# Nanobody design review: Insertion element IS402-like domain-containing protein

The target is the insertion element IS402-like domain-containing protein from Burkholderiaceae.

Target sequence: MLQIPLTDADWARVQSLFPVVSSGRGRPRRSDREILNAILWVQQTKEKWHRLPATFPPQQTCYLRYMAWKKTGVLDQVNERLPLCDHELSTC

Starting nanobody, numbered sequentially along the chain: ELQLVESGGGLVQAGGSLTVSCAASGFNIEFFTVGWSRQAPGKERELVAGIRMSDSTKYADTVKGRFTISRDNAKNTLYLQMNSLKPEDTAMYYCARFISLRSPTGTADYWGQGTQVTVSG

Predicted starting complex, target first:
């Protein structure tokens, strides 16, 4: 079972999928790591998006990034790189 | 507890159609790669079809154009529509949660018990 928030080791396994966006400041945005932690929390807990705890980035931000990363296949690659087991007795 | 329960298998004439279903519990299929493998008697298990979170799909060359994978995330259920069935499609069909679709058998962390599809003629 993955630790949420992700450990540094687990983040390192997927970090290359989330390139650093250069340039100066525009409108505020959350780090990709924090947003990924929220997505994985929803995946692991099976909760609805509106139940996302306030310790994560705003749910609308997380949901919109989830939709984008799902469509582009980024989350498929995250799933392949991280062991996404629901309990200890599976293949992890 | 994770469970994958297949249904809808049976006997069908060559050239016919059949839909098999897989009801998932213990996880939400919308967050995973899911799909179907099959095993005919005396043969190795082979990947038939997979669907990813992105909705991109992969099909074995032997079934392309005849089989369609789909899912209903609200029902947490996976489907395989099989058209233009041939006797060589006769096999036990297994639902799976895949880690990877890269190998000919697929790499899965969970398998169902299977549903038998028999194509006569």

Every structure and binding outcome here is a prediction from a modeled interface, not a measurement.

## G26Q+F27E+E30S

Per the model, G26Q+F27E+E30S probably lowers affinity sharply. In the starting binder's CDR1, the G26 backbone hydrogen-bonds to target K46, F27 grazes the same lysine, and E30 hydrogen-bonds to target Y66. The mutant cannot be placed reliably on the target, and no single change can be blamed. The starting design remains the current lead.

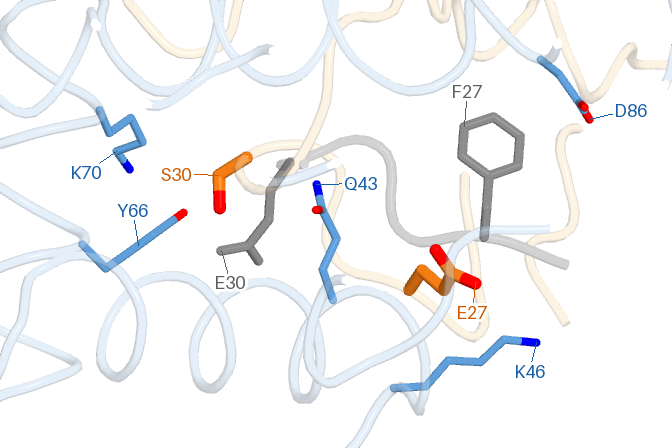
E30S and F27E near target K46, Y66 and K70, with old side chains gray, new ones orange and target residues blue. The close-ups each come from a single predicted structure, whose polar contacts are dashed; the text goes by what most predictions agree on, which may be fewer bonds.

## S54K

The binder carrying S54K is predicted to fall far short of the current lead. In CDR2, S54 hydrogen-bonds to target D76 through both backbone and side chain, while the mutant has no dependable pose. Lysine complements aspartate in charge, but is probably too long to replace a close-fitting hydroxyl.

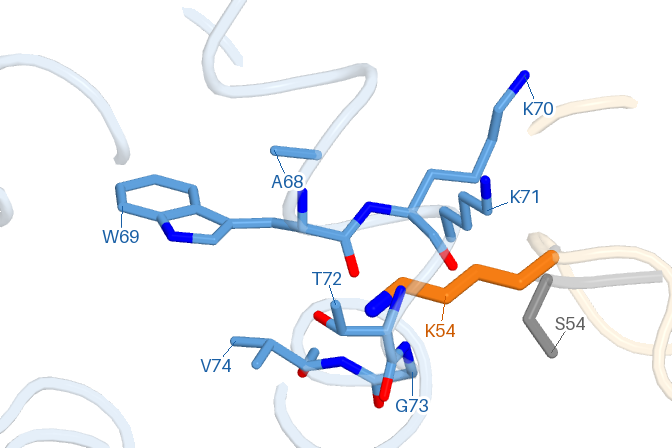
S54K laid onto the earlier design's pose, near target K70, K71 and G73.

## F27Y+F31T+T33N

Swapping in F27Y+F31T+T33N is expected to leave a much weaker binder. Binder F31 rests against target V42, Q43 and Y66, whereas F27 and T33 only brush target K46 and D76, respectively. No convincing complex emerges for the mutant. Shrinking the nonpolar side chain at 31 is a plausible cause, though it is not tested alone.

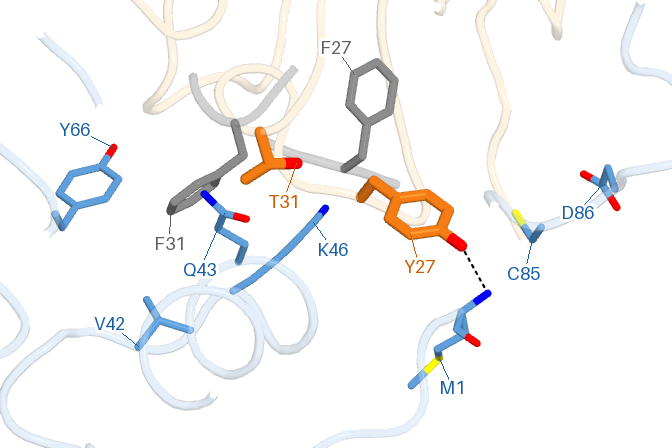
F31T and F27Y near target V42, Q43, K46 and Y66.

## F31M

In a word, the prediction for F31M is better. Methionine keeps the packing against target V42, Q43 and Y66 and the backbone hydrogen bond to Q43, though not the one to N79. The pose shifts: binder M53 now meets target K70 and binder I99 meets target P83, while binder E30 loses its hydrogen bond to target Y66. A flexible nonpolar chain may let the binder settle in a way the rigid ring does not. This mutant becomes the current lead.

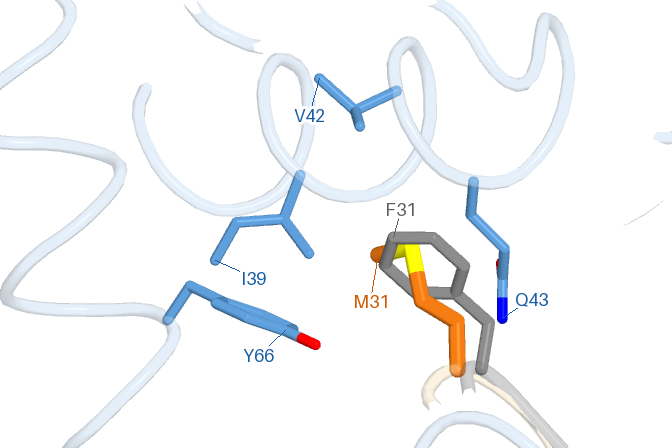
F31M beside target I39, V42, Q43 and Y66.

## M53I

The model suggests that M53I lowers affinity. This CDR2 residue keeps its contact with target L75 and its backbone hydrogen bond to D76, but trades target K70 for N79. The binder shifts, separating its I99 from target P83 and bringing its R71 near the similarly charged target K70. Isoleucine branches close to the backbone and may lack methionine's reach.

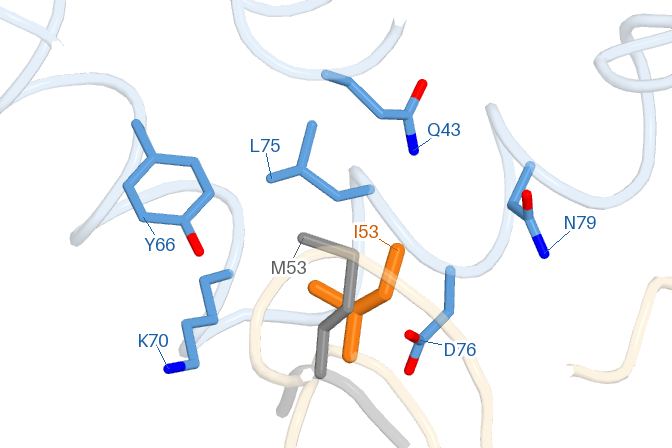
M53I among target K70, L75, D76 and N79.

## R102Y

With R102Y, the binder underperforms the current lead in predicted binding. In CDR3, R102 forms a salt bridge with target E80, while tyrosine finds no lasting partner. Binder M53 also loses target K70, and binder I99 loses target P83, so the cost may lie in this disturbed packing.

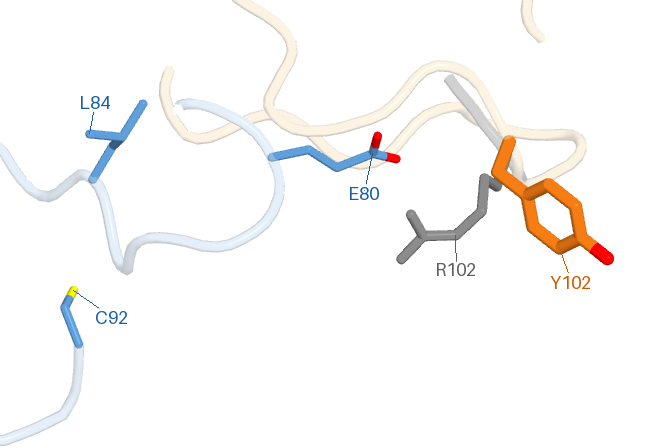
R102Y with target E80, L84 and C92.

## E30T

Introducing E30T is expected to weaken binding. Binder E30 only skims target Y66 and K70 in the current lead, and threonine adds a backbone hydrogen bond to K70. The contacts do not explain the decline.

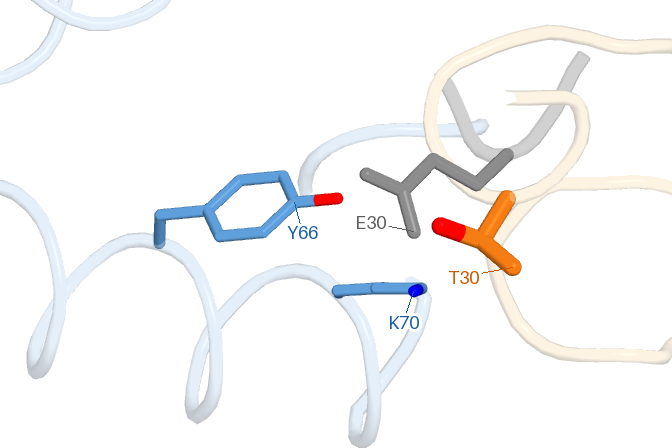
E30T beside target Y66 and K70.

## G26E+E30V+M31N

The computed verdict on G26E+E30V+M31N is far worse. Binder G26 and E30 touch the target lightly, but M31 sits against target V42, Q43 and Y66. The mutant has no trustworthy placement. Polar asparagine probably suits that partly nonpolar patch poorly, though its effect cannot be separated from the other changes.

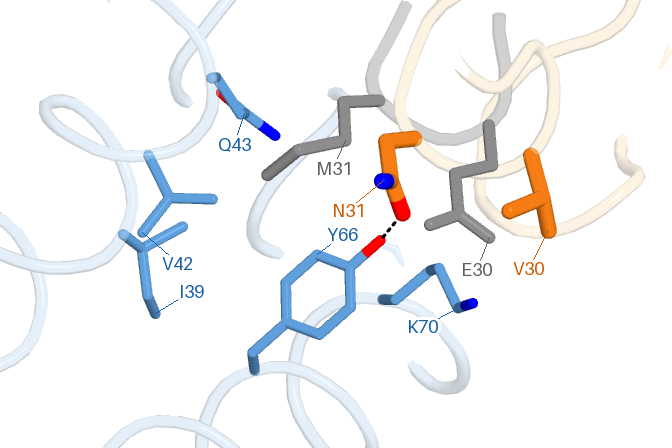
M31N and E30V near target V42, Q43, Y66 and K70.

## F32T

According to the model, F32T probably reduces affinity. The ring of binder F32 lies against target Q43, and with threonine the binding mode becomes uncertain. The small side chain presumably cannot cover the same surface or support CDR1 as well.

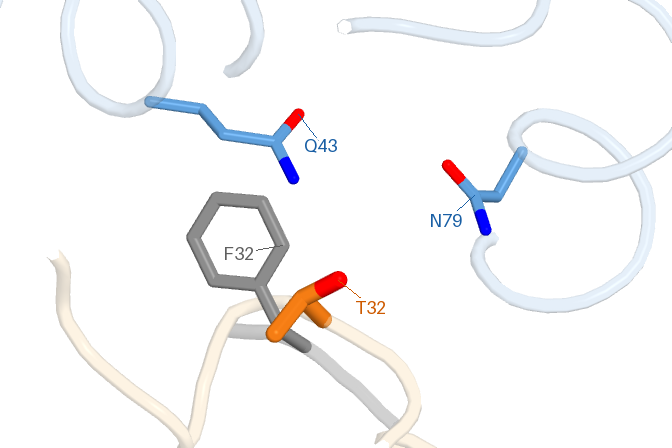
F32T with target Q43 and N79.

## M53V

The M53V mutant is predicted to trail the current lead by a wide margin. Binder M53 spans target K70 and L75, whereas valine yields no reliable complex. Together with the milder loss for isoleucine, this suggests that the site needs a long, unbranched side chain, and that hydrophobicity alone is insufficient.

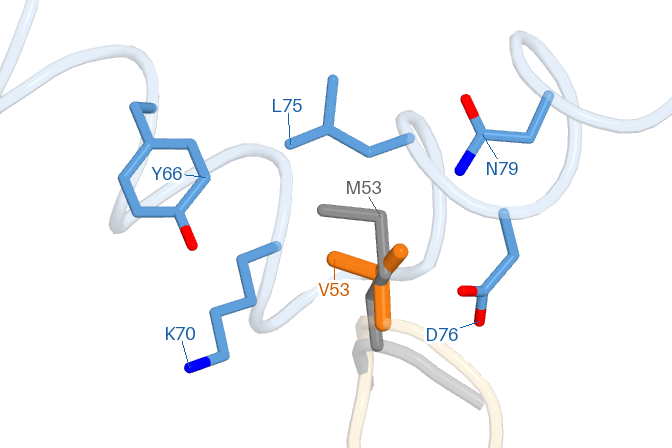
M53V among target K70, L75 and D76.

## R52S

Swapping in R52S should, by the model, leave a weaker binder. In CDR2, R52 lies against target D76, and the serine mutant cannot be positioned with confidence. Arginine's length and positive charge probably suit the acidic surface around target D76 and E80.

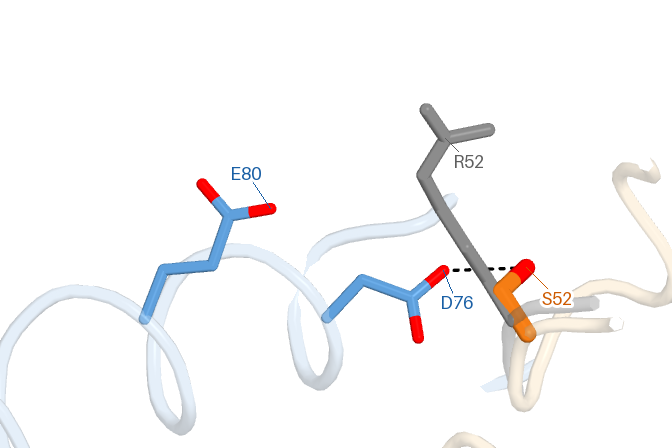
R52S near target D76 and E80.

## T107A

The predicted effect of T107A is roughly neutral. In CDR3, T107 only grazes target T91, and alanine makes no persistent contact. Binder I99 loses its packing against target P83 at little apparent cost. The change is not carried forward.

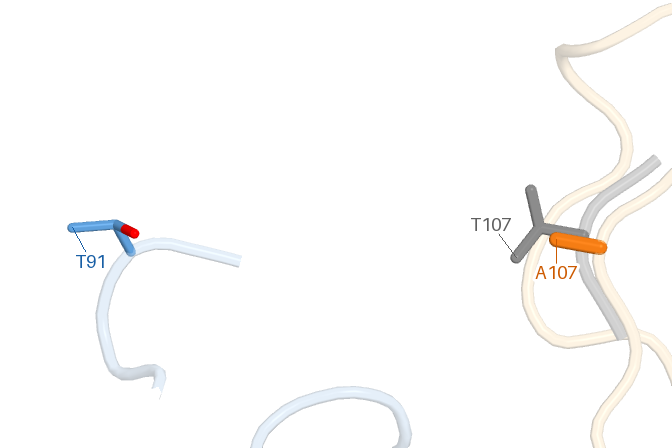
T107A near target T91.

## E30F

Per the model, E30F probably lowers affinity a great deal. Binder E30 has only glancing contact with target Y66 and K70, yet with phenylalanine no credible pose remains. A bulky nonpolar ring may fit poorly beside these two residues, so light contact need not mean that a position is free to vary.

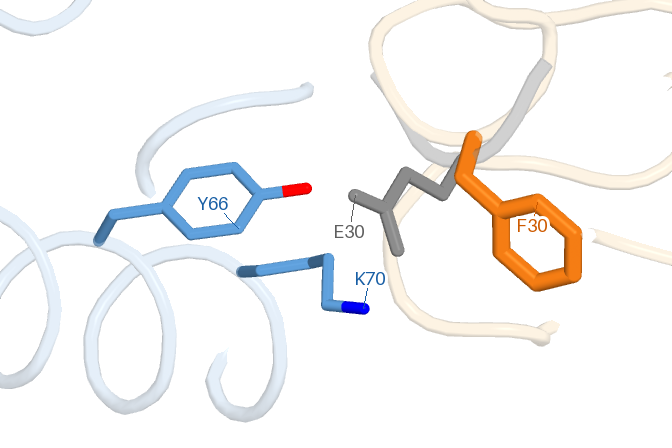
E30F beside target Y66 and K70.

## D109L

The binder carrying D109L is predicted to outperform the current lead. Binder D109, in CDR3, has no stable target contact, and leucine only brushes target T91, but neighboring binder Y110 gains packing against target L89. Replacing a charge with a nonpolar group may help this end of the loop approach the target. D109L joins F31M in the current lead.

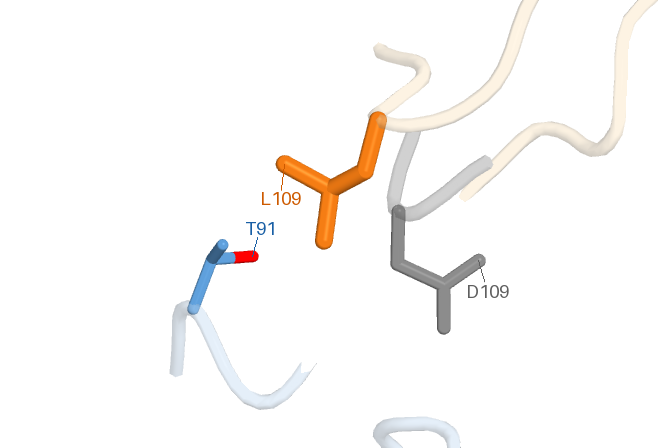
D109L near target T91.

## R102S

Swapping in R102S is expected to leave a stronger binder. The salt bridge to target E80 disappears and serine makes no lasting contact of its own, but binder R97 gains a hydrogen bond to the backbone of target L84. Since tyrosine gives up the same bridge and fares worse, small size may be what lets CDR3 settle favorably. R102S is carried forward.

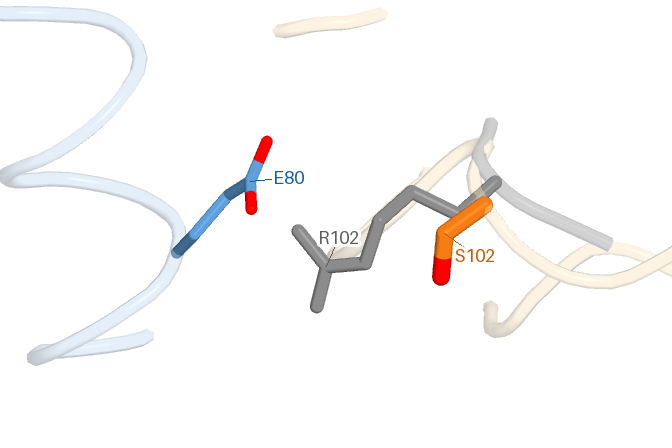
R102S near target E80.

## T105G

In a word, the prediction for T105G is worse. Neither threonine nor glycine at this CDR3 position holds a contact with the target. Even so, binder R97 loses its hydrogen bond to target L84, and binder I99 comes away from target P83. Glycine's flexibility may loosen the loop that presents both residues.

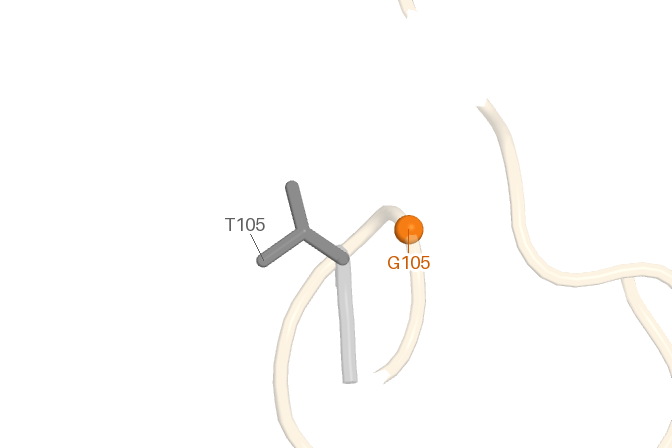
T105G, with no target residue close enough to be drawn.

## E30D

The model indicates that E30D probably lowers affinity. Where glutamate skims target Y66 and K70, the shorter aspartate forms a salt bridge with K70. However, target L84 loses both its packing with binder F32 and its hydrogen bond from binder R97. These losses may outweigh the new charge pair, and the current lead is unchanged.

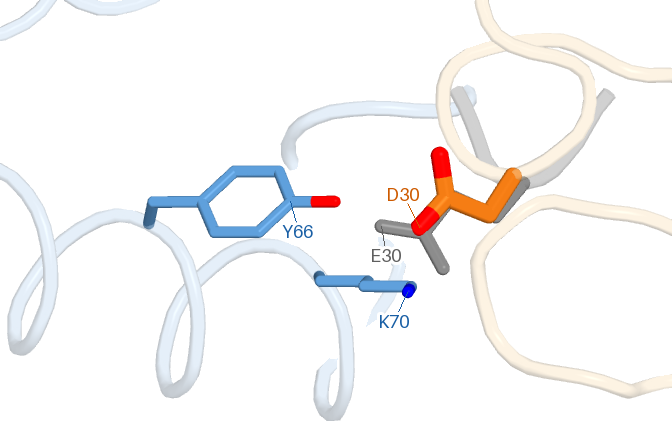
E30D beside target Y66 and K70.

## E30D+S56E+P104T

With E30D+S56E+P104T, the binder surpasses the current lead in predicted binding. Binder D30 again pairs with target K70, this time without sacrificing the contacts to target L84. Binder R52 gains a salt bridge with target E80, and binder M53 gains packing against target D76.

Positions 56 in CDR2 and 104 in CDR3 have no persistent target contact before or after. Because E30D alone is worse, S56E, P104T or both must matter, perhaps through loop shape, but their roles cannot be separated. All three changes enter the current lead.

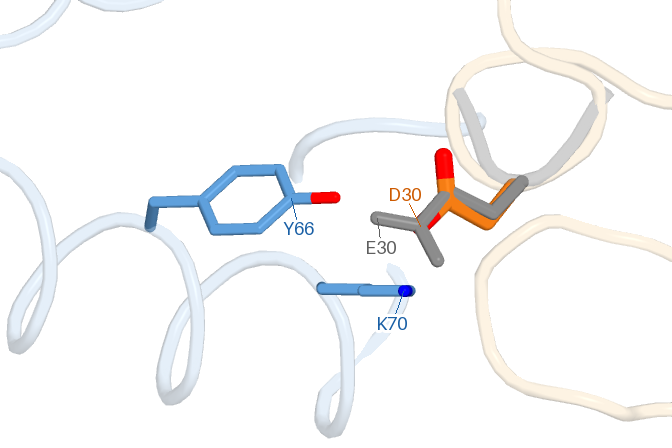
E30D in the combined mutant, beside target Y66 and K70.

## N28T

Introducing N28T is expected to leave an about equally good binder. Both asparagine and threonine at this CDR1 position just graze target K46. Binder D30 gains packing against target K70 while binder R97 loses a salt bridge with target D86, and the two effects may cancel. The change is not kept.

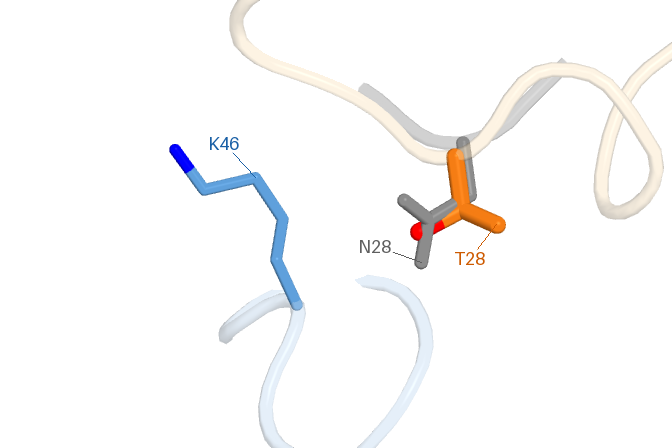
N28T near target K46.

## E30D+F31M+S56E+R102S+P104T+D109L

The best design overall carries these six changes. It is predicted to bind far better than the starting nanobody, and its interface is modeled with confidence.

Final sequence: ELQLVESGGGLVQAGGSLTVSCAASGFNIDMFTVGWSRQAPGKERELVAGIRMSDETKYADTVKGRFTISRDNAKNTLYLQMNSLKPEDTAMYYCARFISLSSTTGTALYWGQGTQVTVSG

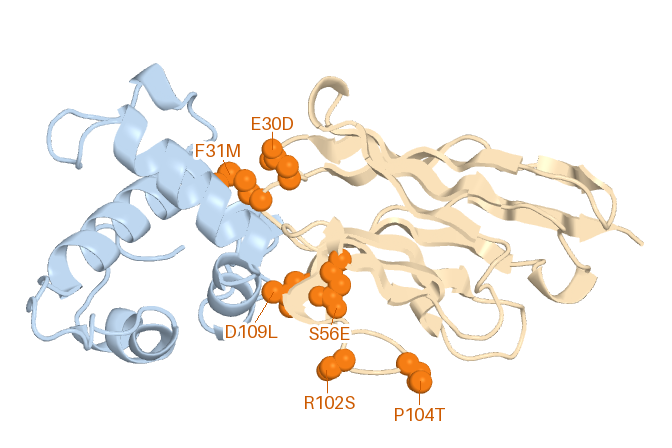
The whole final complex, with the target pale blue, the binder pale orange and the side chains that differ from the start as orange spheres.

## What this target wants from a binder

The predictions favor an interface anchored by CDR1 and CDR2. In CDR1, they prefer a flexible nonpolar methionine at 31 against target V42, Q43 and Y66, and a large ring at 32 against target Q43 and L84. Aspartate at 30 pairs with target K70, but is favored only in the company of S56E+P104T. In CDR2, they prefer arginine at 52 for target D76 and E80, an unbranched methionine at 53 across target K70, L75 and D76, and a small hydrogen-bonding serine at 54 for D76.

CDR3 extends the modeled interface, with binder R97 meeting target L84 and D86, binder I99 on target P83, and binder Y110 reaching target D86 and L89. Framework residues E1 and L2 lie against target E88 and D86. Serine at 102, threonine at 105 and leucine at 109 are favored despite little direct contact, probably because they help position the loop.

The predictions argue against short or branched replacements at 53, small residues at 32 or 52, lysine at 54, aromatic rings at 30 or 102, and glycine at 105. Small polar residues at 31 are also suspect, though they appear only in combined mutants. A new salt bridge or hydrogen bond does not by itself predict tighter binding, so each change is best judged across the whole interface.